# Designing a minibinder against a pyocin immunity protein

The target was a pyocin immunity protein from the Pseudomonas putida group, possibly a single domain of it.

Target sequence: MNITQLKTYLDNLGRPLDELVAESIFPSGPILEPFPESLSIFIEPVPGLTASFWAETRAFESISVLLVEGFSEAPVYAHALPEPYSVCKSRESALKIFGEPMLSKGPFKMPIVLQELGGWDKFALTSMGYPELAIVVDYDVQLNVTGFAFTVKETGYERDRAEAQSLIAASEPHRS

Starting binder, 63 residues: GQSLFEFVKEQLEEIVEKYKDSKEKVLEEIELWERVMEQLGHGNADNQMAIELIEYFKNKAEQ

In silico complex, binder last:
Amino acid sequence: MNITQLKTYLDNLGRPLDELVAESIFPSGPILEPFPESLSIFIEPVPGLTASFWAETRAFESISVLLVEGFSEAPVYAHALPEPYSVCKSRESALKIFGEPMLSKGPFKMPIVLQELGGWDKFALTSMGYPELAIVVDYDVQLNVTGFAFTVKETGYERDRAEAQSLIAASEPHRS
Amino acid sequence: GQSLFEFVKEQLEEIVEKYKDSKEKVLEEIELWERVMEQLGHGNADNQMAIELIEYFKNKAEQ
Repeated sequence: MNITQLKTYLDNLGRPLDELVAESIFPSGPILEPFPESLSIFIEPVPGLTASFWAETRAFESISVLLVEGFSEAPVYAHALPEPYSVCKSRESALKIFGEPMLSKGPFKMPIVLQELGGWDKFALTSMGYPELAIVVDYDVQLNVTGFAFTVKETGYERDRAEAQSLIAASEPHRS
Repeated sequence: GQSLFEFVKEQLEEIVEKYKDSKEKVLEEIELWERVMEQLGHGNADNQMAIELIEYFKNKAEQ
């Protein structure tokens, strides 16, 4: 993926799927619905590259690049990425490229499986000219980058979770 | 190879079958899974599918 192709995706985050298909940004083809009534729907333009859309609004919310196989034999993205993403190989590099993360999670162990995950950072893309967007960088236990996701700053899932937590807090007495 | 989504789906189906006589126990087990999966980043599509599947099973169990 060259810089022009990446810019096209980033410029169109937040837009409805039907408009993006009409503009030939995404193909008019099968849309993956992982299970009935899934909250998100997905397109895989090429192996290892996945676009996600909020099913209710059909808004383009995320595009992710899988660089290393995780639990599965899922295809990794086999093509070059433009700089600086092509040289973002470690957490150290990610911190130099994107600066201070907005949110981070450290390493943790998945239940029932032996694989440990190295955590992740969420960065604002302000330094890349996209102050309304974020990038999530995933790591293995050695802090090598395993993938990226370019996202809107708040997805439909995050908004619904925040609303649900607000309603729960309002229905419960203060617990101090 | 099994994806995280497929792995979580199998675990949730096993929970529902194992505790089919207790809606409360099914919900308790699903909520344990939900808390663990909240540690995952939203930038991986397989993670996102798994997280949303847990919510689907939770809603079905509440019916």

The site combined target loops carrying Phe35, Phe71 and Phe108, strands bearing Ser40, Phe42 and Trp120, and a helical stretch with Tyr157 and Arg161. All three binder helices reached it. Every structure and effect described here came from computation, with no experimental measurement. Each variant was built on the best design so far, called the working design.

## 1. N47M

For this binder, N47M was predicted to be binding-neutral. Asn47, in helix 3, had no stable partner, and methionine only grazed the target's Trp120 and Asp138. Hydrogen bonds appeared elsewhere while salt bridges to the target's Arg161 vanished, perhaps cancelling out. The replacement was not kept.

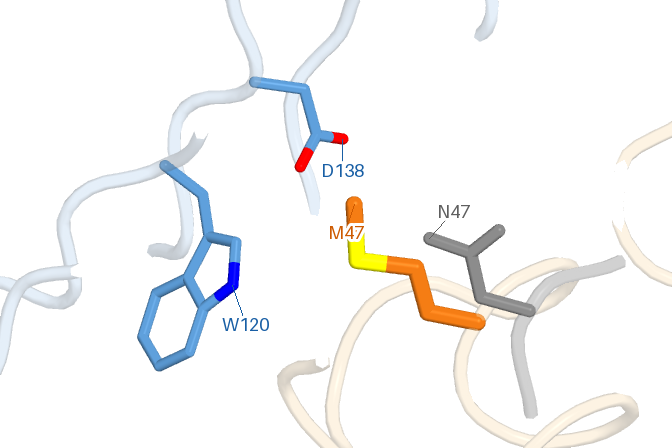
N47M near the target's Trp120 and Asp138, with the old side chain gray, the new one orange and target residues blue. Each close-up shows one of several predicted models, with close polar atoms joined by dashes; the text goes by what most predictions agree on, which may be fewer bonds.

## 2. Q39E, L40Y and Y56R

With Q39E, L40Y and Y56R in place, predicted binding was far weaker than for the working design. The binder shifted. In helix 2, Tyr40 extended leucine's contact with the target's Phe108 to Leu117, Gly119 and Trp120, while position 39 switched its backbone hydrogen bond from the target's Trp120 to Lys105. In helix 3, Arg56 added bonds to the target's backbone. Contacts disappeared elsewhere, but no single replacement could be blamed.

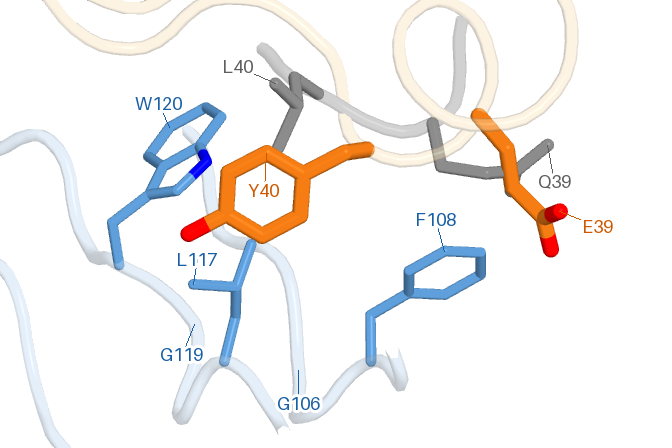
L40Y and Q39E by the target's Phe108, Leu117 and Trp120, with the old binder laid onto the new pose.

## 3. L4W, M37W, L53I and Y56F

The variant combining L4W, M37W, L53I and Y56F was predicted to bind more weakly than the working design. In helix 1, Trp4 kept leucine's contact with the target's Phe71 and added Ser72, Val113 and Gln115. The other replacements kept their partners, the target's Met110 or Phe35. The binder's Phe5 lost the target's Phe35, though the contacts offered no clear explanation.

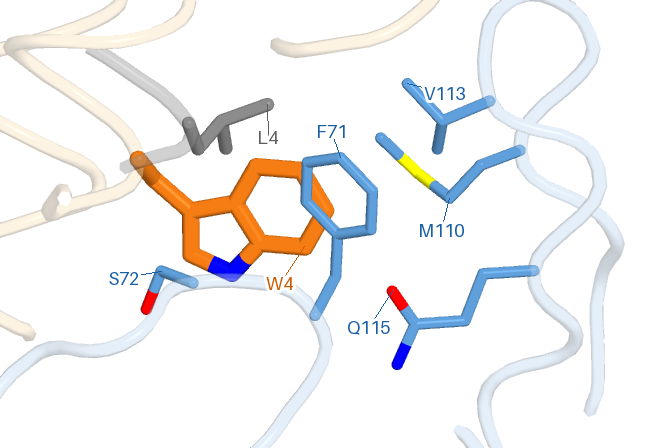
L4W among the target's Phe71, Ser72, Val113 and Gln115.

## 4. V36A, L53E and Y56W

Together, V36A, L53E and Y56W hindered predicted binding. Ala36, in helix 2, still met the target's Pro111, and Trp56 added Pro36 to its contact with Phe35. Glu53, however, largely lost leucine's hold on the target's Phe35. A carboxylate is a poor partner for an aromatic face, which may have contributed.

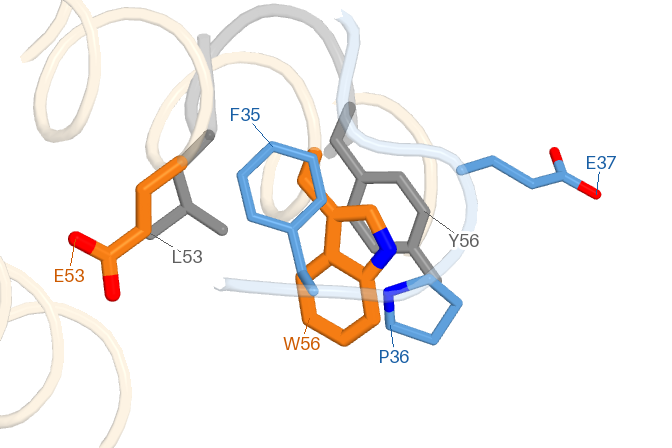
Y56W and L53E beside the target's Phe35, Pro36 and Glu37.

## 5. L40Y

With L40Y alone, predicted binding was about the same as for the working design. Tyrosine gave up the target's Phe108 for Leu114 and Leu117 and made a backbone hydrogen bond to Trp120. The binder's Phe7 and Met37 lost hydrophobic contacts, suggesting an even trade. Leucine stayed.

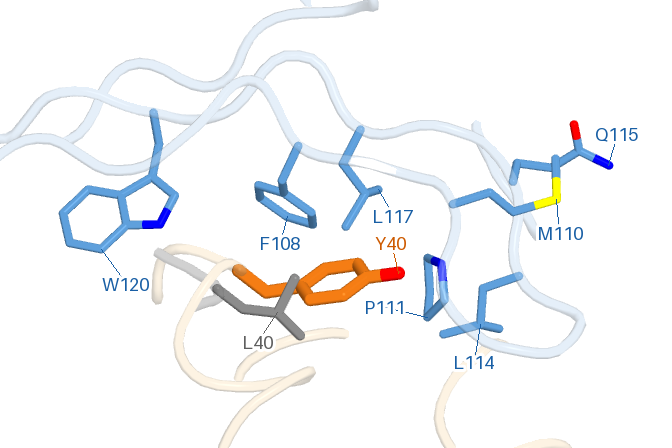
L40Y with the target's Phe108, Leu114, Leu117 and Trp120.

## 6. L4Y, H42K, I51V and E52Y

The variant carrying L4Y, H42K, I51V and E52Y was expected to bind more weakly than the working design. Tyr4 and the loop residue Lys42 kept their predecessors' partners. In helix 3, the shorter Val51 hardly reached the target's Tyr157. Tyr52 did reach it, but forfeited glutamate's hydrogen bonds to the target's Ser40. Either loss could have mattered.

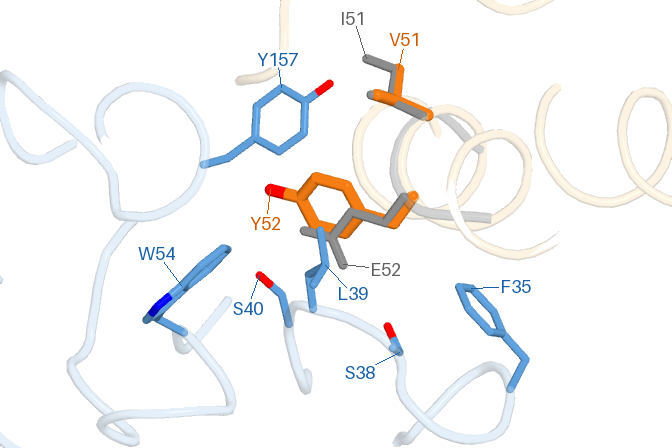
E52Y and I51V near the target's Phe35, Ser40 and Tyr157.

## 7. Y56R

For this binder, Y56R alone was predicted to help binding. Like tyrosine, arginine lay against the target's Phe35, and its positive tip added a salt bridge to Glu37. Elsewhere, the binder's Asn44, Ala45 and Gln48 gained hydrogen bonds to the target's Asp138, Ser64 and Ser52, respectively. In this pose, the benefit may have come from both the charge pair and those adjustments. This became the working design.

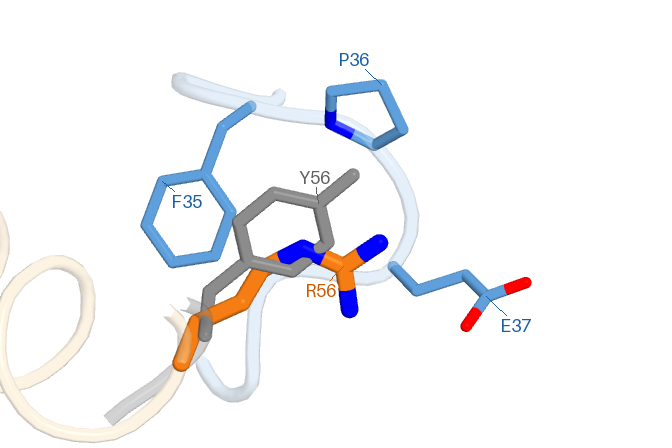
Y56R beside the target's Phe35, Pro36 and Glu37.

## 8. L40Y

With L40Y added to the design carrying Arg56, predicted binding was far weaker. Tyrosine kept leucine's contact with the target's Phe108 and its backbone bond to Trp120, and gained packing against Leu117 and Trp120. Yet the binder's Gln48 lost its hydrogen bonds to the target's Ser52 and Ser62. Since L40Y had been neutral earlier, its effect evidently depended on the rest of the binder.

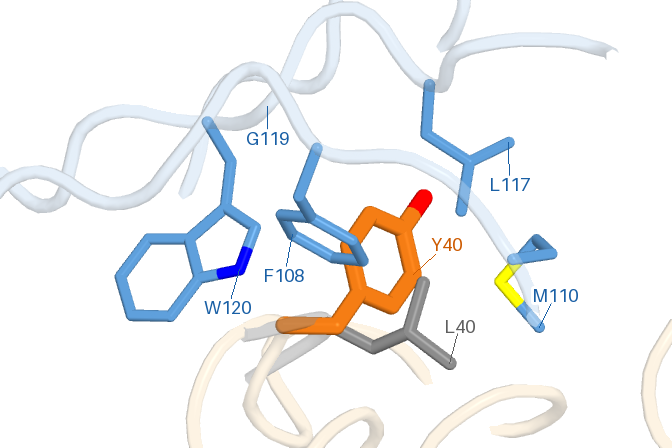
L40Y among the target's Phe108, Leu117, Gly119 and Trp120.

## 9. V36G, E38R and L40T

The variant with V36G, E38R and L40T was predicted to bind far more weakly than the working design. It could not be placed reliably on the target, so its contacts were unknown. Val36 had covered the target's Met110 and Pro111, Leu40 had met Phe108, and Glu38 had only brushed Lys105. Shrinking hydrophobic side chains, and putting flexible glycine in a helix, plausibly undermined this face.

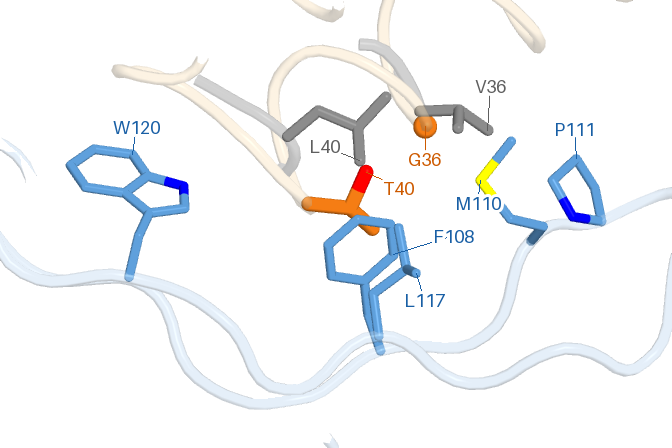
L40T and V36G near the target's Phe108, Met110 and Pro111, with the variant laid onto the earlier pose.

## 10. G1A, F5Y and E52M

In combination, G1A, F5Y and E52M were predicted to hinder binding. At the binder's N-terminus, Ala1 lost glycine's backbone bond to the target's Glu73. Tyr5 stayed against the target's Pro34 and Phe35 and added a bond to the Pro34 backbone. Met52, like Tyr52 before it, gained the target's Tyr157 but lost the hydrogen bonds to Ser40, hinting that packing could not substitute for them.

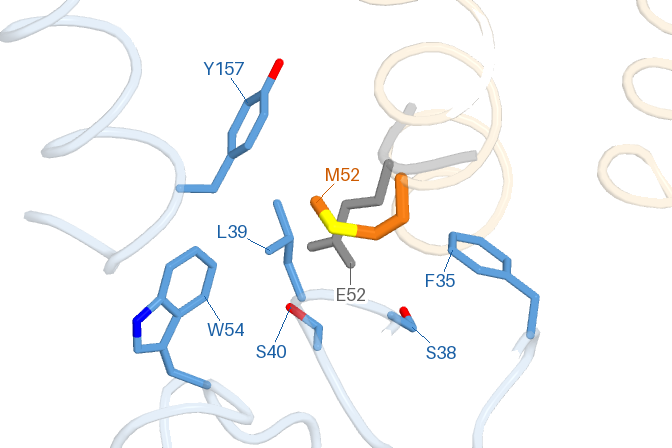
E52M with the target's Phe35, Leu39, Ser40 and Tyr157.

## 11. Q48E

With Q48E in place, predicted binding was far weaker than for the working design. Gln48, in helix 3, had rested on the target's Phe42 and hydrogen-bonded to Ser52 and Ser62. Glutamate made only glancing contacts, and the binder's Glu52 also lost its bonds to the target's Ser40. Although similar in shape, glutamate lacks the amide's hydrogen-bond donor and carries a charge that is costly to bury, probably a poor match here.

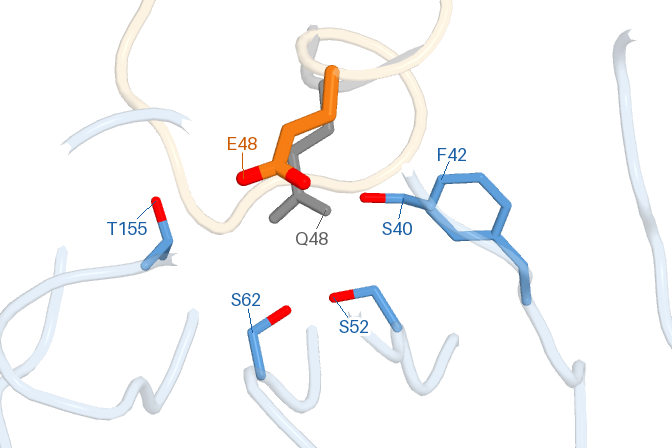
Q48E near the target's Ser40, Phe42, Ser52 and Ser62.

## 12. E52D

The E52D variant was predicted to bind more weakly than the working design. Aspartate kept contact with the target's Phe35 and Leu39 and the bond to the Ser40 backbone, but lost the packing and side-chain hydrogen bond with Ser40. The binder's Glu55 also lost a bond to the target's Tyr157. Because charge was unchanged, the shorter reach was the likely cause.

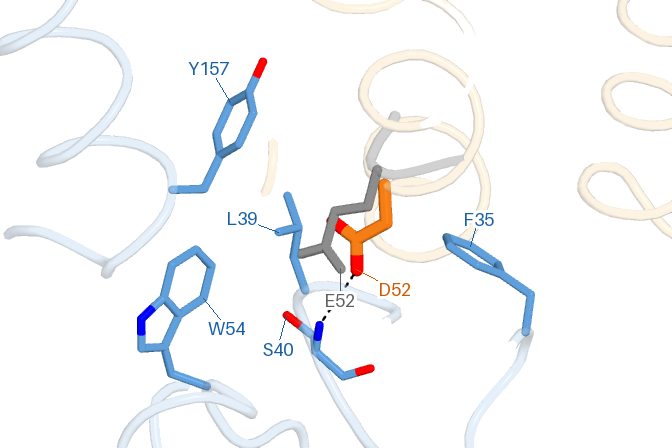
E52D beside the target's Phe35, Leu39 and Ser40.

## 13. Q2Y, E10K and Q39E

For this binder, Q2Y, E10K and Q39E together helped predicted binding. Gln2 had only skimmed the target's Ser72 and Glu73, whereas Tyr2 settled against Leu32 and Thr50 and hydrogen-bonded to the latter. Glu39 kept glutamine's contacts and added a salt bridge to the target's Lys105. Position 10 had no lasting contact either way. The aromatic anchor and the charge pair were both plausible contributors, and all three replacements entered the working design.

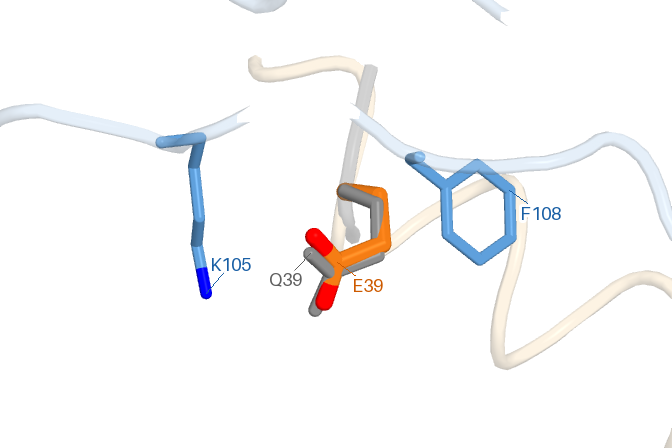
Q39E with the target's Lys105 and Phe108.

## 14. E39V, Q48S and M49V

With E39V, Q48S and M49V in place, predicted binding was far weaker, and no trustworthy pose emerged. Glu39 had paired with the target's Lys105, Gln48 had bonded to Ser52 and Ser62, and Met49, in helix 3, had covered Pro34 and Phe42. Every new side chain was shorter, so several anchors may have been removed at once.

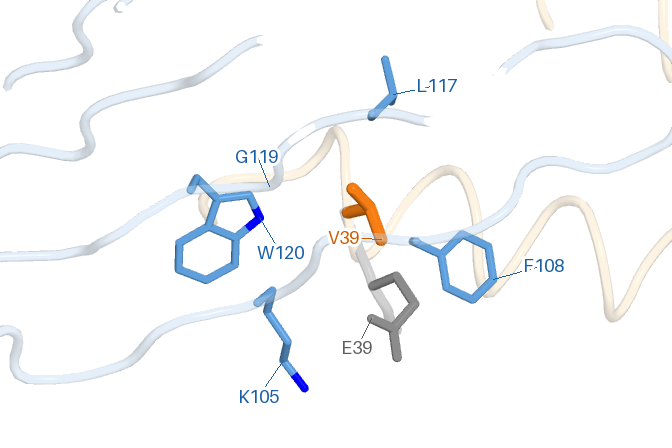
E39V near the target's Lys105, Phe108 and Trp120.

## 15. V36T

The V36T variant was expected to bind more weakly than the working design. Valine had touched the target's Phe108, Met110 and Pro111, and threonine lost Met110. Threonine swaps a methyl group for a hydroxyl, which gained no hydrogen bond to the target. This patch appeared to prefer a fully nonpolar partner.

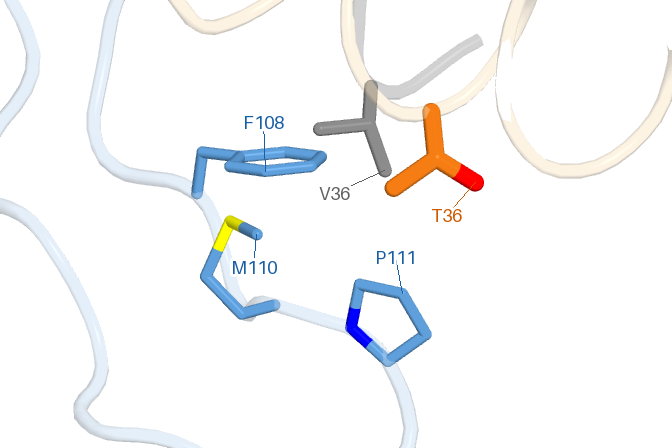
V36T against the target's Phe108, Met110 and Pro111.

## 16. F5W, E39D and L40A

Together, F5W, E39D and L40A were predicted to hinder binding severely. The binder moved, and Trp5 left the target's Phe35 for Leu32 and Phe42 while keeping Pro34. The shorter Asp39 lost the salt bridge to the target's Lys105, although Ala40 retained the backbone bond to Trp120. The binder's Tyr2 also lost the target's Leu32, possibly displaced by the bulky tryptophan.

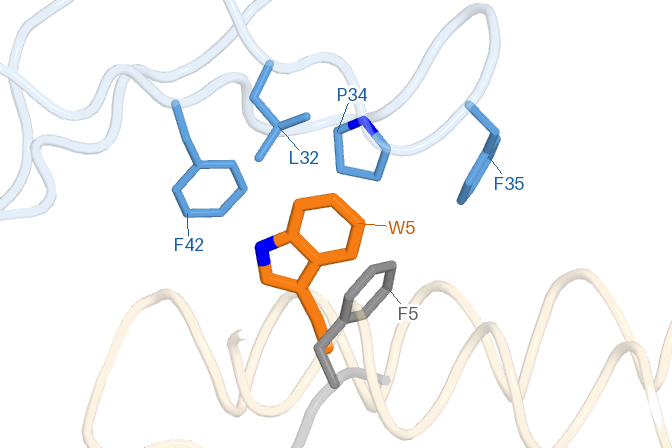
F5W among the target's Leu32, Pro34, Phe35 and Phe42.

## 17. S3P, L40Y, N47M and I51L

With S3P, L40Y, N47M and I51L in place, predicted binding was stronger than for the working design. The pose changed. At the start of helix 1, Pro3 exchanged serine's partners, the target's Phe71 and Ser72, for Leu66 and Ala74. Tyr40 nestled among the target's Phe108, Leu117, Gly119 and Trp120 and hydrogen-bonded to the Gly119 backbone. Met47 now leaned on the target's Trp120, and Leu51 kept isoleucine's contact with Tyr157.

Neither L40Y nor N47M had helped alone in earlier backgrounds, so the new pose may have let them fit together around the target's Trp120. No replacement could be credited individually, and all four were carried forward.

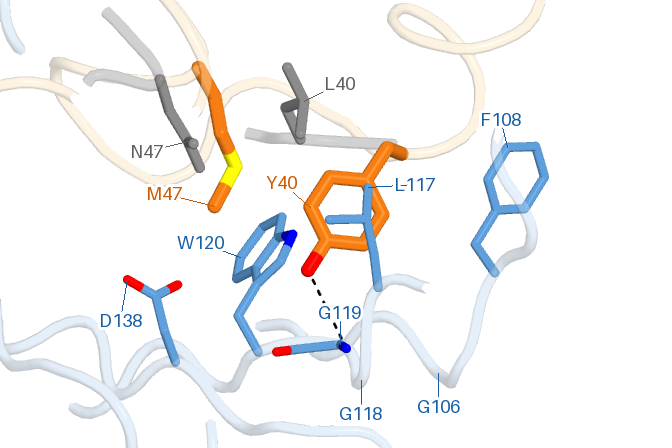
L40Y and N47M around the target's Phe108, Leu117, Gly119 and Trp120.

## 18. R56E

The R56E variant was predicted to bind about as strongly as the working design. Glutamate kept contact with the target's Phe35 but lost arginine's bonds to the backbone of Pro36 and Glu37. Arginine had no salt bridge in this pose, which may explain why reversing its charge mattered little. Arg56 was retained.

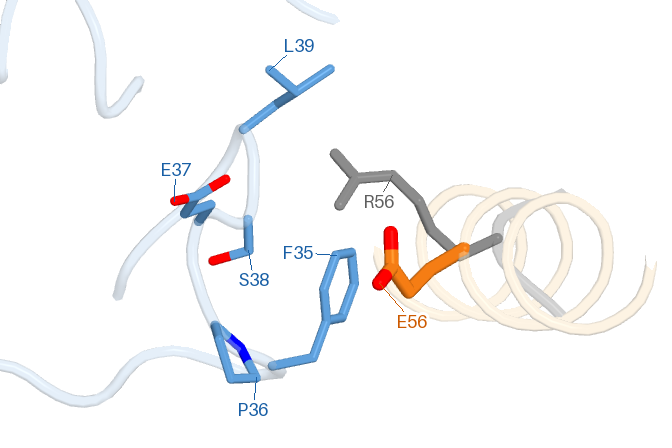
R56E beside the target's Phe35, Pro36 and Glu37.

## The final design and what the target favored

The best design overall was variant 17, carrying Q2Y, S3P, E10K, Q39E, L40Y, N47M, I51L and Y56R. It was predicted to bind far better than the start, with a confidently modelled interface.

Final sequence: GYPLFEFVKKQLEEIVEKYKDSKEKVLEEIELWERVMEEYGHGNADMQMALELIERFKNKAEQ

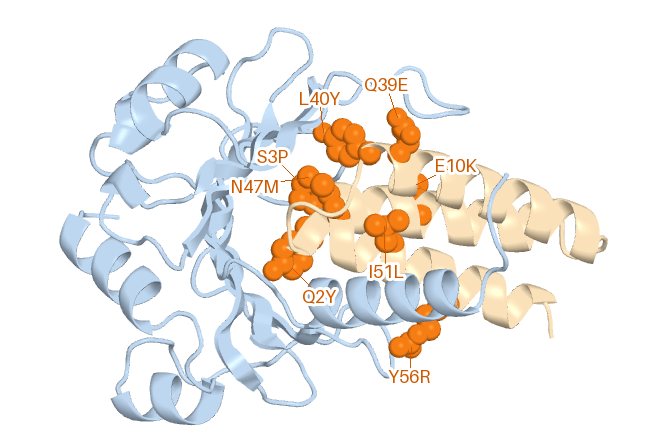
The final complex, with the target pale blue, the binder pale orange and side chains that differ from the start as orange spheres.

The predictions favored hydrophobic cover for the target's loops. The binder's Phe5, Met49 and Leu53 covered the target's Pro34 and Phe35, Leu4 and Phe7 met Phe71, and Val36 sat against Phe108 and Pro111. The binder's Tyr2 and Pro3 extended this cover to the target's strands. Large side chains at binder positions 40 and 47 suited the region around the target's Trp120, but were favored only in combination with other changes.

Among the binder's polar residues, the predictions favored a neutral amide at position 48 and the full length of glutamate at 52, although their partners changed with the pose. Glutamate at 39, facing the target's Lys105, belonged to a favored combination. Arginine at 56 helped when it could pair with the target's Glu37, and was replaceable in the final pose.

The clearest things to avoid were a negative charge at binder position 48, a shorter acid at 52 and a hydroxyl at 36. Combinations that shrank position 36, 39 or 40 also fared poorly. Extra bulk often added contacts without improving predicted binding, especially when hydrogen bonds were lost.